Biochemist: Our target is a DUF2857 domain-containing protein from Pasteurellaceae. Which surface does the binder cover?

The target sequence: MTMFSSLNQVVLNEILINLQEGNINFCRSIGFSKQELQEIEKLSTEELYDLANSRVSFAKIEINHEAFWKLVTSAQLNSQERRLIDRALMLGASIQMLNSYFGLTTSKVSSRRSLLGKQEPMGRKPAASEEEEKAIWELWQAHKNNAVSVDSTEGLELLIFLAEETGINLTEIWKLVGQWSRSEK

The starting 68-residue minibinder: SPEIERLIRILKRRIPGTRRTMAILSRMHREARGAGDRERTLSVLIAFIHSVMYLTAPQAGLEIAEAQ

Predicted structure:
């Protein structure tokens, strides 16, 4: 298959969908005349096959370079956020925690857990022991930055660090540190 | 669920038997056009072009689907 065959197929697919939806203005805006749209609608499946697989392209591509680079940059920033979400999930972040930091819905969290192969915990998560709570407190006191909100991305990175260092569930750490932060005020 | 039904439709369009599927769609197109059913005619053409695109996709999910 050549590049031209793929382009013809994509264009024909977009036009047929928009013809079905009655969106003639879209079809005209990309360059088709009313007469050409009428011919596309009349195609048999055999004619559509031949048009879709022709070595002669009826469309040309122009790259919007500015838009391309903006989209690449946005995707890279989203990838960094996704990695943080994934780390939090692997450390036991709850749906409520991820909703609080990132605005994620229950549906999105469940989908992401499935992708990572992480099952939802069955039953109640164990609370931190007195010794575990002390360890979290000492590490938090040692590494906290009072100018940084616990609710910020930097705050979340600290909680992740605490979970990695102590082995304690991230949601439990979030609850403890959240309580302690509110109590200091 | 609507998401599962949508996935099933996508897999049917991208899984083996694409030539057989295109033959069925060609018959459905002739029937829909003969009945004057514009909406069905266009729906069948859309399904048909999806089948063509599946045949031309280099590493389409065909390998994964046929392994099942």
């Amino acid at each position: 298959m050549t590049m031209f065959s793929s382009l013809n197929q994509v264009v024909l697919n977009e036009i047929l969908i928009n013809l079905q939806e009655g969106n003639i203005n879209f079809c005209r805006s990309i360059g088709f005349s009313k007469q050409e749209l009428q011919e596309i609608e009349k195609l048999s499946t055999e004619e559509l096959y031949d048009l879709a697989n022709s070595r002669v392209s009826f469309a040309k591509i122009e790259i919007n370079h500015e838009a391309f680079w903006k989209l690449v940059t946005s995707a890279q920033l989203n990838s960094q956020e996704r990695r943080l979400i994934d780390r939090a999930l692997m450390l036991g972040a709850s749906i409520q925690m991820l909703n609080s930091y990132f605005g994620l819905t229950t549906s999105k969290v469940s989908s992401r857990r499935s992708l990572l192969g992480k099952q939802e915990p069955m039953g109640r998560k164990p609370a931190a022991s007195e010794e575990e709570e002390k360890a979290i407190w000492e590490l938090w006191q040692a590494h906290k930055n009072n100018a940084v909100s616990v609710d910020s991305t930097e705050g979340l990175e600290l909680l992740i660090f605490l979970a990695e260092e102590t082995g304690i569930n991230l949601t439990e750490i979030w609850k403890l540190v959240g309580q302690w932060s509110r109590s200091e005020k | 669920s609507p998401e599962i039904e949508r996935l099933i439709r996508i897999l049917k369009r991208r899984i083996p038997g694409t030539r057989r599927t295109m033959a069925i769609l060609s018959r459905m197109h002739r029937e829909a056009r003969g009945a004057g059913d514009r909406e069905r005619t266009l729906s069948v053409l859309i399904a048909f072009i999806h089948s063509v695109m599946y045949l031309t996709a280099p590493q389409a999910g065909l390998e994964i689907a046929e392994a099942q």

Structural biologist: A mostly helical surface, mixing hydrophobic side chains with polar and charged ones. All structures here, and every verdict on whether a swap helps, hurts or leaves binding alone, are computed rather than measured. Each step is compared with the parent, the best design so far.

Biochemist: What do the binder swaps R33I in helix 1, and L45Y and F48L in helix 2, do?

Structural biologist: They are predicted to diminish binding. Neither the start nor this variant has a reliable placement on the target, so contacts cannot say why.

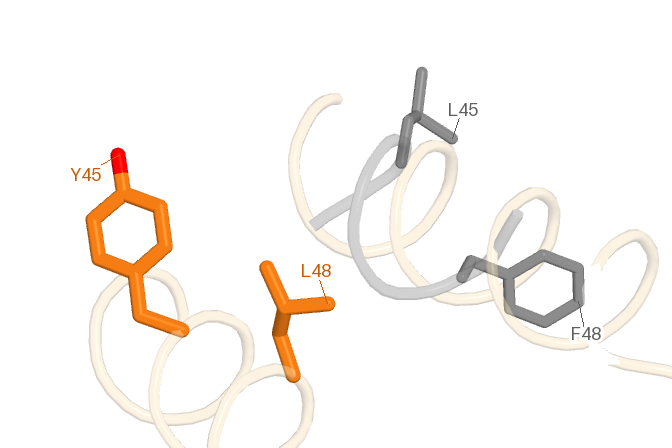
Binder swaps L45Y and F48L, with the old binder overlaid on the new pose; close-ups show old side chains gray, new ones orange and target residues blue, though none is near enough here. Each close-up shows one of several predicted models, with close polar atoms joined by dashes; only those that persist from model to model count as bonds in the text.

Biochemist: And E5R in helix 1 with T56N in helix 2?

Structural biologist: Predicted binding is about unchanged, so the parent stays. Binder N56 hydrogen-bonds to target Q9 and N53, as amides readily do, but no overall gain follows. Binder R5 finds no lasting partner.

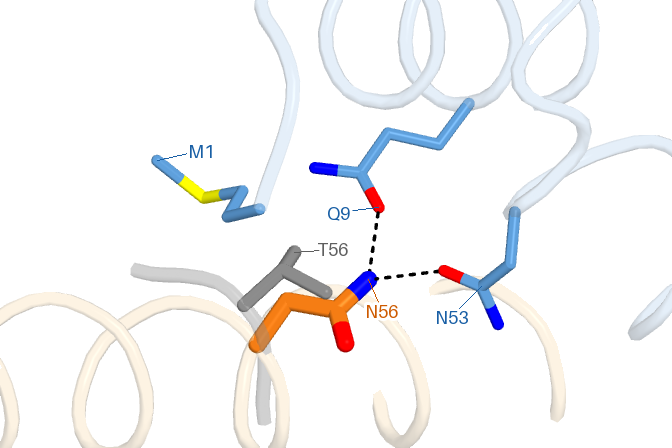
Binder swap T56N with target M1, Q9 and N53.

Biochemist: What about R38K, E39K and L42M in helix 2?

Structural biologist: Binding is expected to stay level, and the swaps are dropped. Binder M42 rests against target L16, Q20 and E41, while K39 only grazes target Q20 and K38 makes no consistent contact.

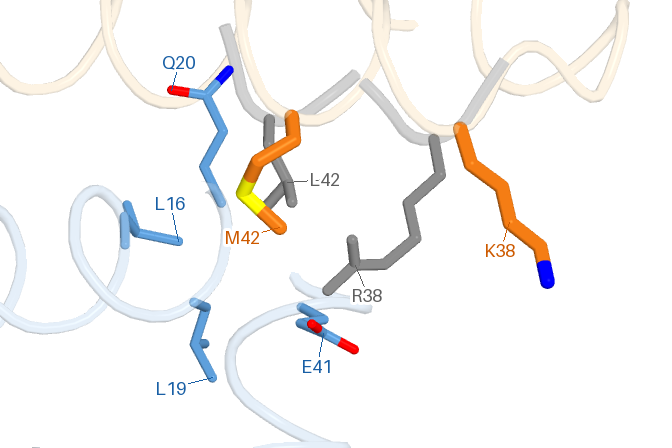
Binder swaps L42M and R38K with target L16, L19, Q20 and E41.

Biochemist: Suppose L25F in helix 1 accompanies R38L?

Structural biologist: That pair is predicted to diminish binding. It adds an aromatic ring and removes a positive charge, but without a dependable pose the cause is unclear.

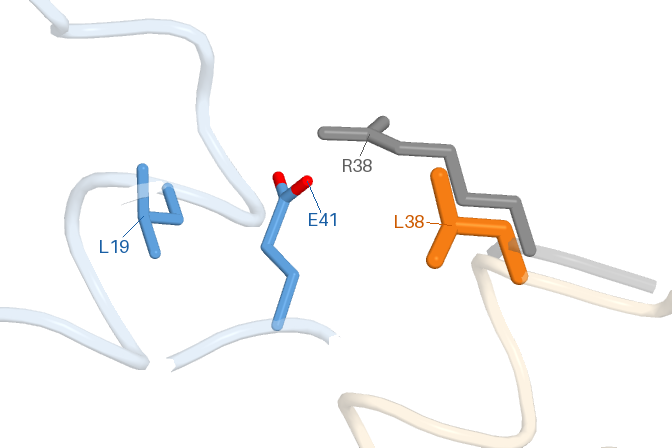
Binder swap R38L with target L19 and E41.

Biochemist: How do F48T, I49F and V52Y fare in helix 2?

Structural biologist: The prediction is diminished binding. One ring goes and two appear farther along the helix, and the binder's placement remains uncertain.

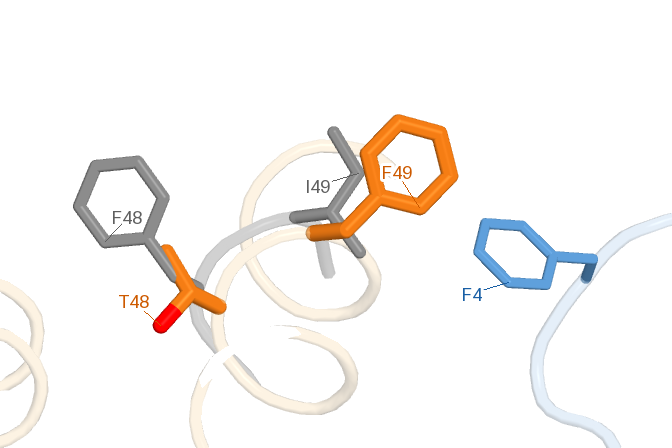
Binder swaps I49F and F48T with target F4, the old binder overlaid on the new pose.

Biochemist: And H50R with T56V, on the same helix?

Structural biologist: Modelled binding holds about steady, so the start remains the parent. Adding a charge at 50 while removing the hydroxyl at 56 leaves the pose unresolved.

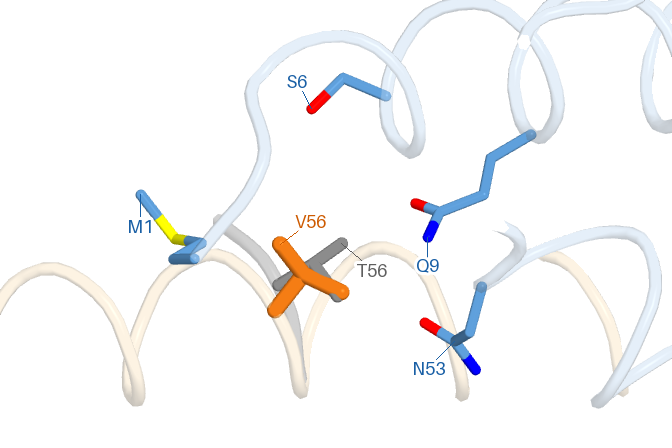
Binder swap T56V with target M1, S6, Q9 and N53.

Biochemist: What comes of R33K and R38N?

Structural biologist: No appreciable change in predicted binding, and neither is kept. Both arginines give way to shorter side chains, with no trustworthy contacts to compare.

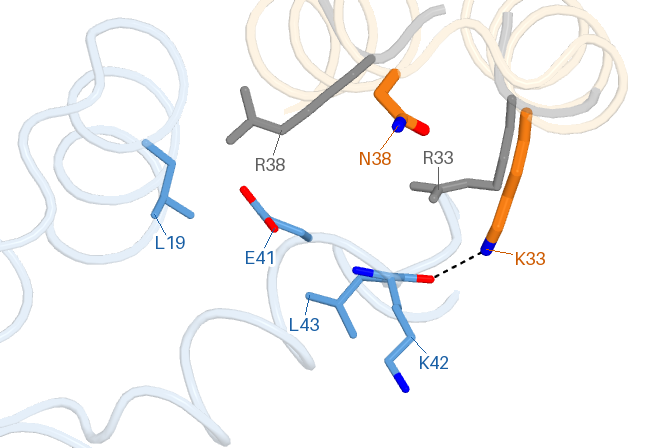
Binder swaps R33K and R38N with target L19, E41, K42 and L43.

Biochemist: How about H50Q, T56S and G61A in helix 2?

Structural biologist: This step is predicted to boost binding, and all three enter the parent. The binder now has a defined pose, with its Q50 hydrogen-bonding to target N13 and its S56 to target Q9. Neutral polar groups plausibly suit those target amides. Binder A61 has no regular partner, though alanine favors a helix more than glycine does. No single swap can take the credit.

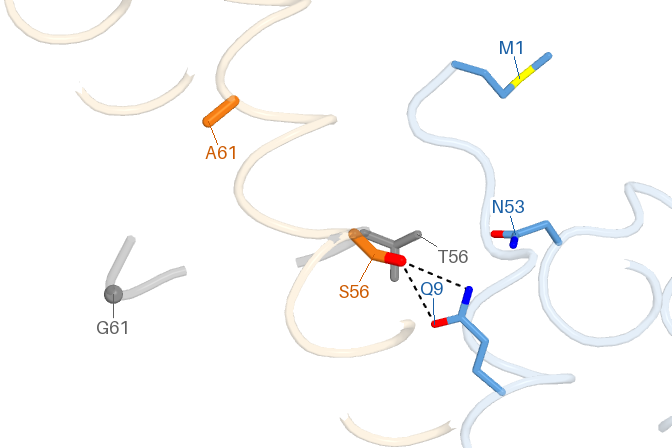
Binder swaps T56S and G61A with target M1, Q9 and N53.

Biochemist: What happens with H29E in helix 1 and P58L in helix 2?

Structural biologist: They are predicted to boost binding greatly, and both carry forward. Binder H29 lies against target S44 and T45, whereas E29 keeps only T45. Position 58 has no stable contact either way. Packing is also lost between binder R38 and target E41, and between binder I49 and target Q9, so contacts don't explain the gain. Removing proline may steady helix 2, but that swap is not isolated.

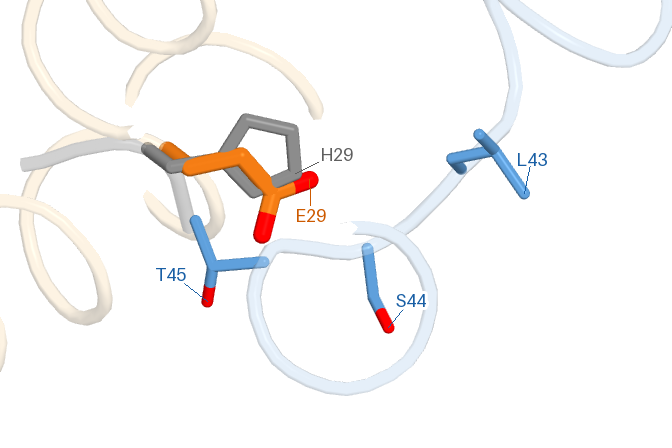
Binder swap H29E with target L43, S44 and T45.

Biochemist: And S26Y in helix 1, with I46F and F48W in helix 2?

Structural biologist: Predicted binding diminishes sharply, so the parent stands. In the parent, binder S26 touches and hydrogen-bonds to target T45. Binder I46 nestles against target L16, I17 and Q20, and binder F48 against target T45, L48 and Y49. The variant has no reliable pose. All three replacements are larger, so crowding is a reasonable guess.

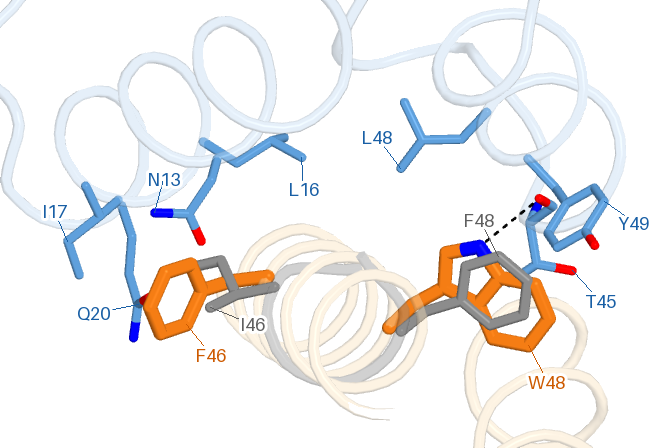
Binder swaps I46F and F48W with target N13, L16, I17, Q20, T45, L48 and Y49.

Biochemist: Where do E29L and Q50M lead?

Structural biologist: They are predicted to diminish binding greatly and are discarded. Binder L29 touches target S44 as well as T45, but M50 only brushes target N13 and I17, losing glutamine's hydrogen bond to N13. Binder R30 also loses its salt bridge to target E46, and binder L45 trades target L48 for E41. New contacts, from binder R33 to the target's K42 backbone and binder L42 to target L19, apparently fail to compensate. The lost polar pairings may matter, though either swap could be responsible.

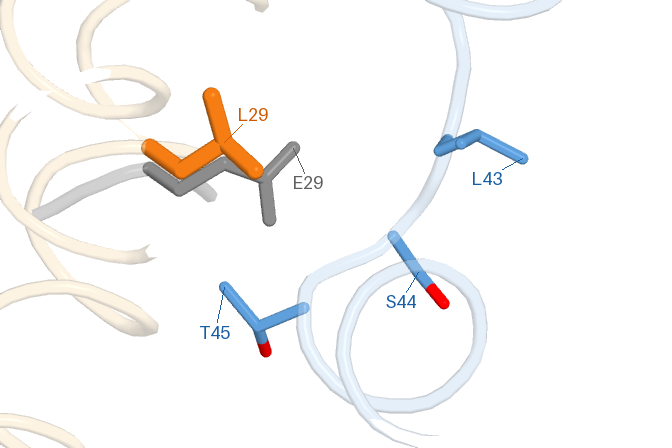
Binder swap E29L with target L43, S44 and T45.

Biochemist: What about S26Q, L45W and I49S?

Structural biologist: Binding is expected to diminish steeply, and the parent is retained. There, binder S26 hydrogen-bonds to target T45, binder L45 meets target L16 and L48, and binder I49 meets target L12, N13 and L48. The variant cannot be placed with confidence. Tryptophan may be too bulky for this leucine patch, serine too small and polar, and glutamine too long for the bond to T45.

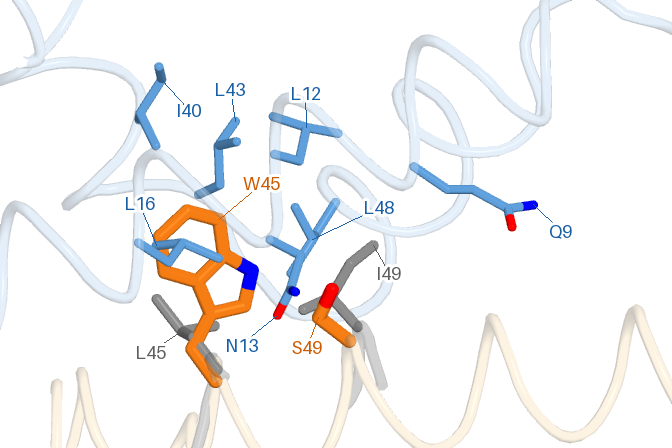
Binder swaps L45W and I49S, overlaid on the parent's pose, with target residues including L12, N13, L16 and L48.

Biochemist: And P16A in helix 1 with I64A in helix 2?

Structural biologist: Together they are predicted to boost binding, giving a new parent. Neither position consistently touches the target before or after, so contacts offer no explanation. Replacing another proline may help the binder's own fold, although I64A could contribute too.

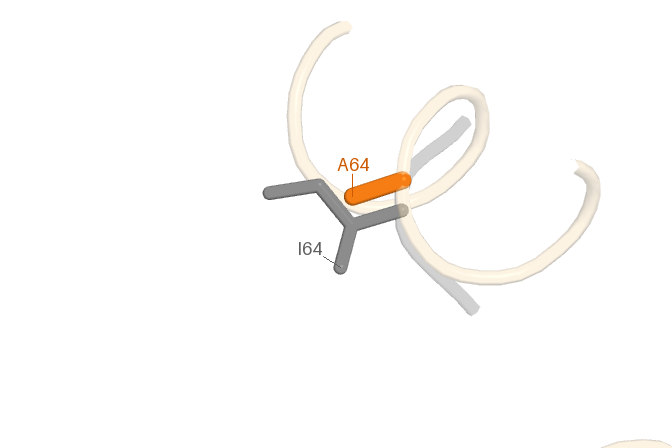
Binder swap I64A, with no target residue near enough to draw.

Biochemist: How do R38F and M53Q in helix 2 turn out?

Structural biologist: They diminish predicted binding and are not kept. Binder R38 forms a salt bridge with target E41, while F38 has no steady partner. Binder M53 lies across target Q9, V10 and N13, while Q53 retains only Q9. Losing the charge pair, the hydrophobic contact with V10, or both could account for it.

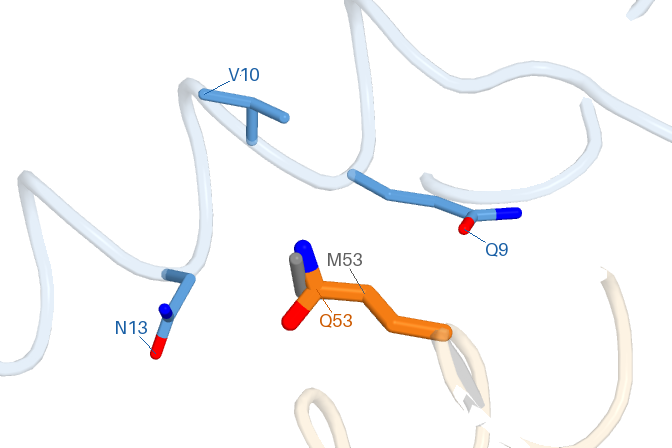
Binder swap M53Q with target Q9, V10 and N13.

Biochemist: And L25F paired with R38E?

Structural biologist: This step is predicted to diminish binding, leaving the parent in place. Binder position 25 only skims target T45 with either side chain. R38E removes the salt bridge to target E41 and may repel that glutamate, which seems the likelier cause, though it is not isolated. Binder L42 gains contact with target L19, apparently too little to offset the loss.

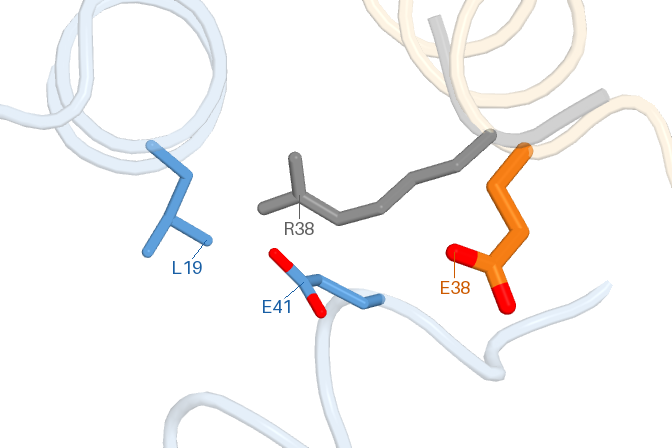
Binder swap R38E with target L19 and E41.

Biochemist: Which design is best overall?

Structural biologist: The one carrying P16A, H29E, H50Q, T56S, P58L, G61A and I64A. Together these are predicted to boost binding greatly over the start, with a confidently modelled interface.

Its sequence: SPEIERLIRILKRRIAGTRRTMAILSRMEREARGAGDRERTLSVLIAFIQSVMYLSALQAALEAAEAQ

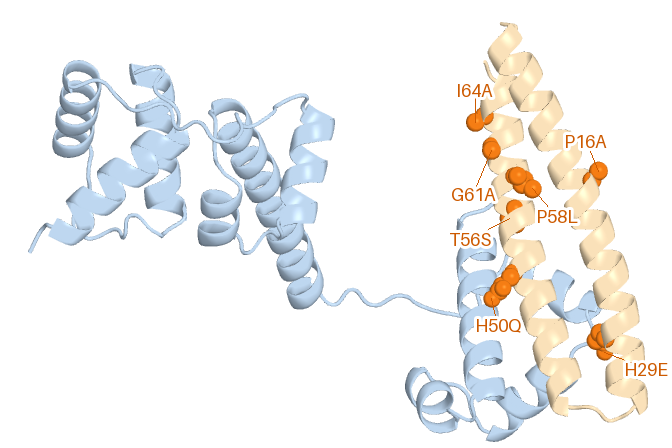
The whole final complex, with the target pale blue, the binder pale orange and side chains that differ from the start as orange spheres.

Biochemist: So what does this target want from a binder?

Structural biologist: The predictions favor a hydrophobic face on helix 2. Binder L45, I46, F48 and I49 cover target L12, L16, I17, L48 and Y49, flanked by binder L42, V52 and M53, with M22 joining from helix 1.

Around that face, they favor neutral hydrogen-bonding side chains: binder S26, S43, Q50 and S56 pair with target T45, Q20, N13 and Q9, respectively. Binder R30 and R38 supply positive charges for target E46 and E41, and binder R33 reaches the target backbone at E41 and L43. Binder E29 touches target T45 but sits near the like-charged E46, so it may not be ideal. Away from the interface, the favored designs have helix-friendly residues in place of proline at 16 and 58 and glycine at 61.

The predictions disfavor combinations that enlarge binder positions 26, 45, 46 or 48, make 49 or 53 polar, put methionine at 50, or break the salt bridge at 38. Since every step combines swaps, each preference at a single position remains an inference.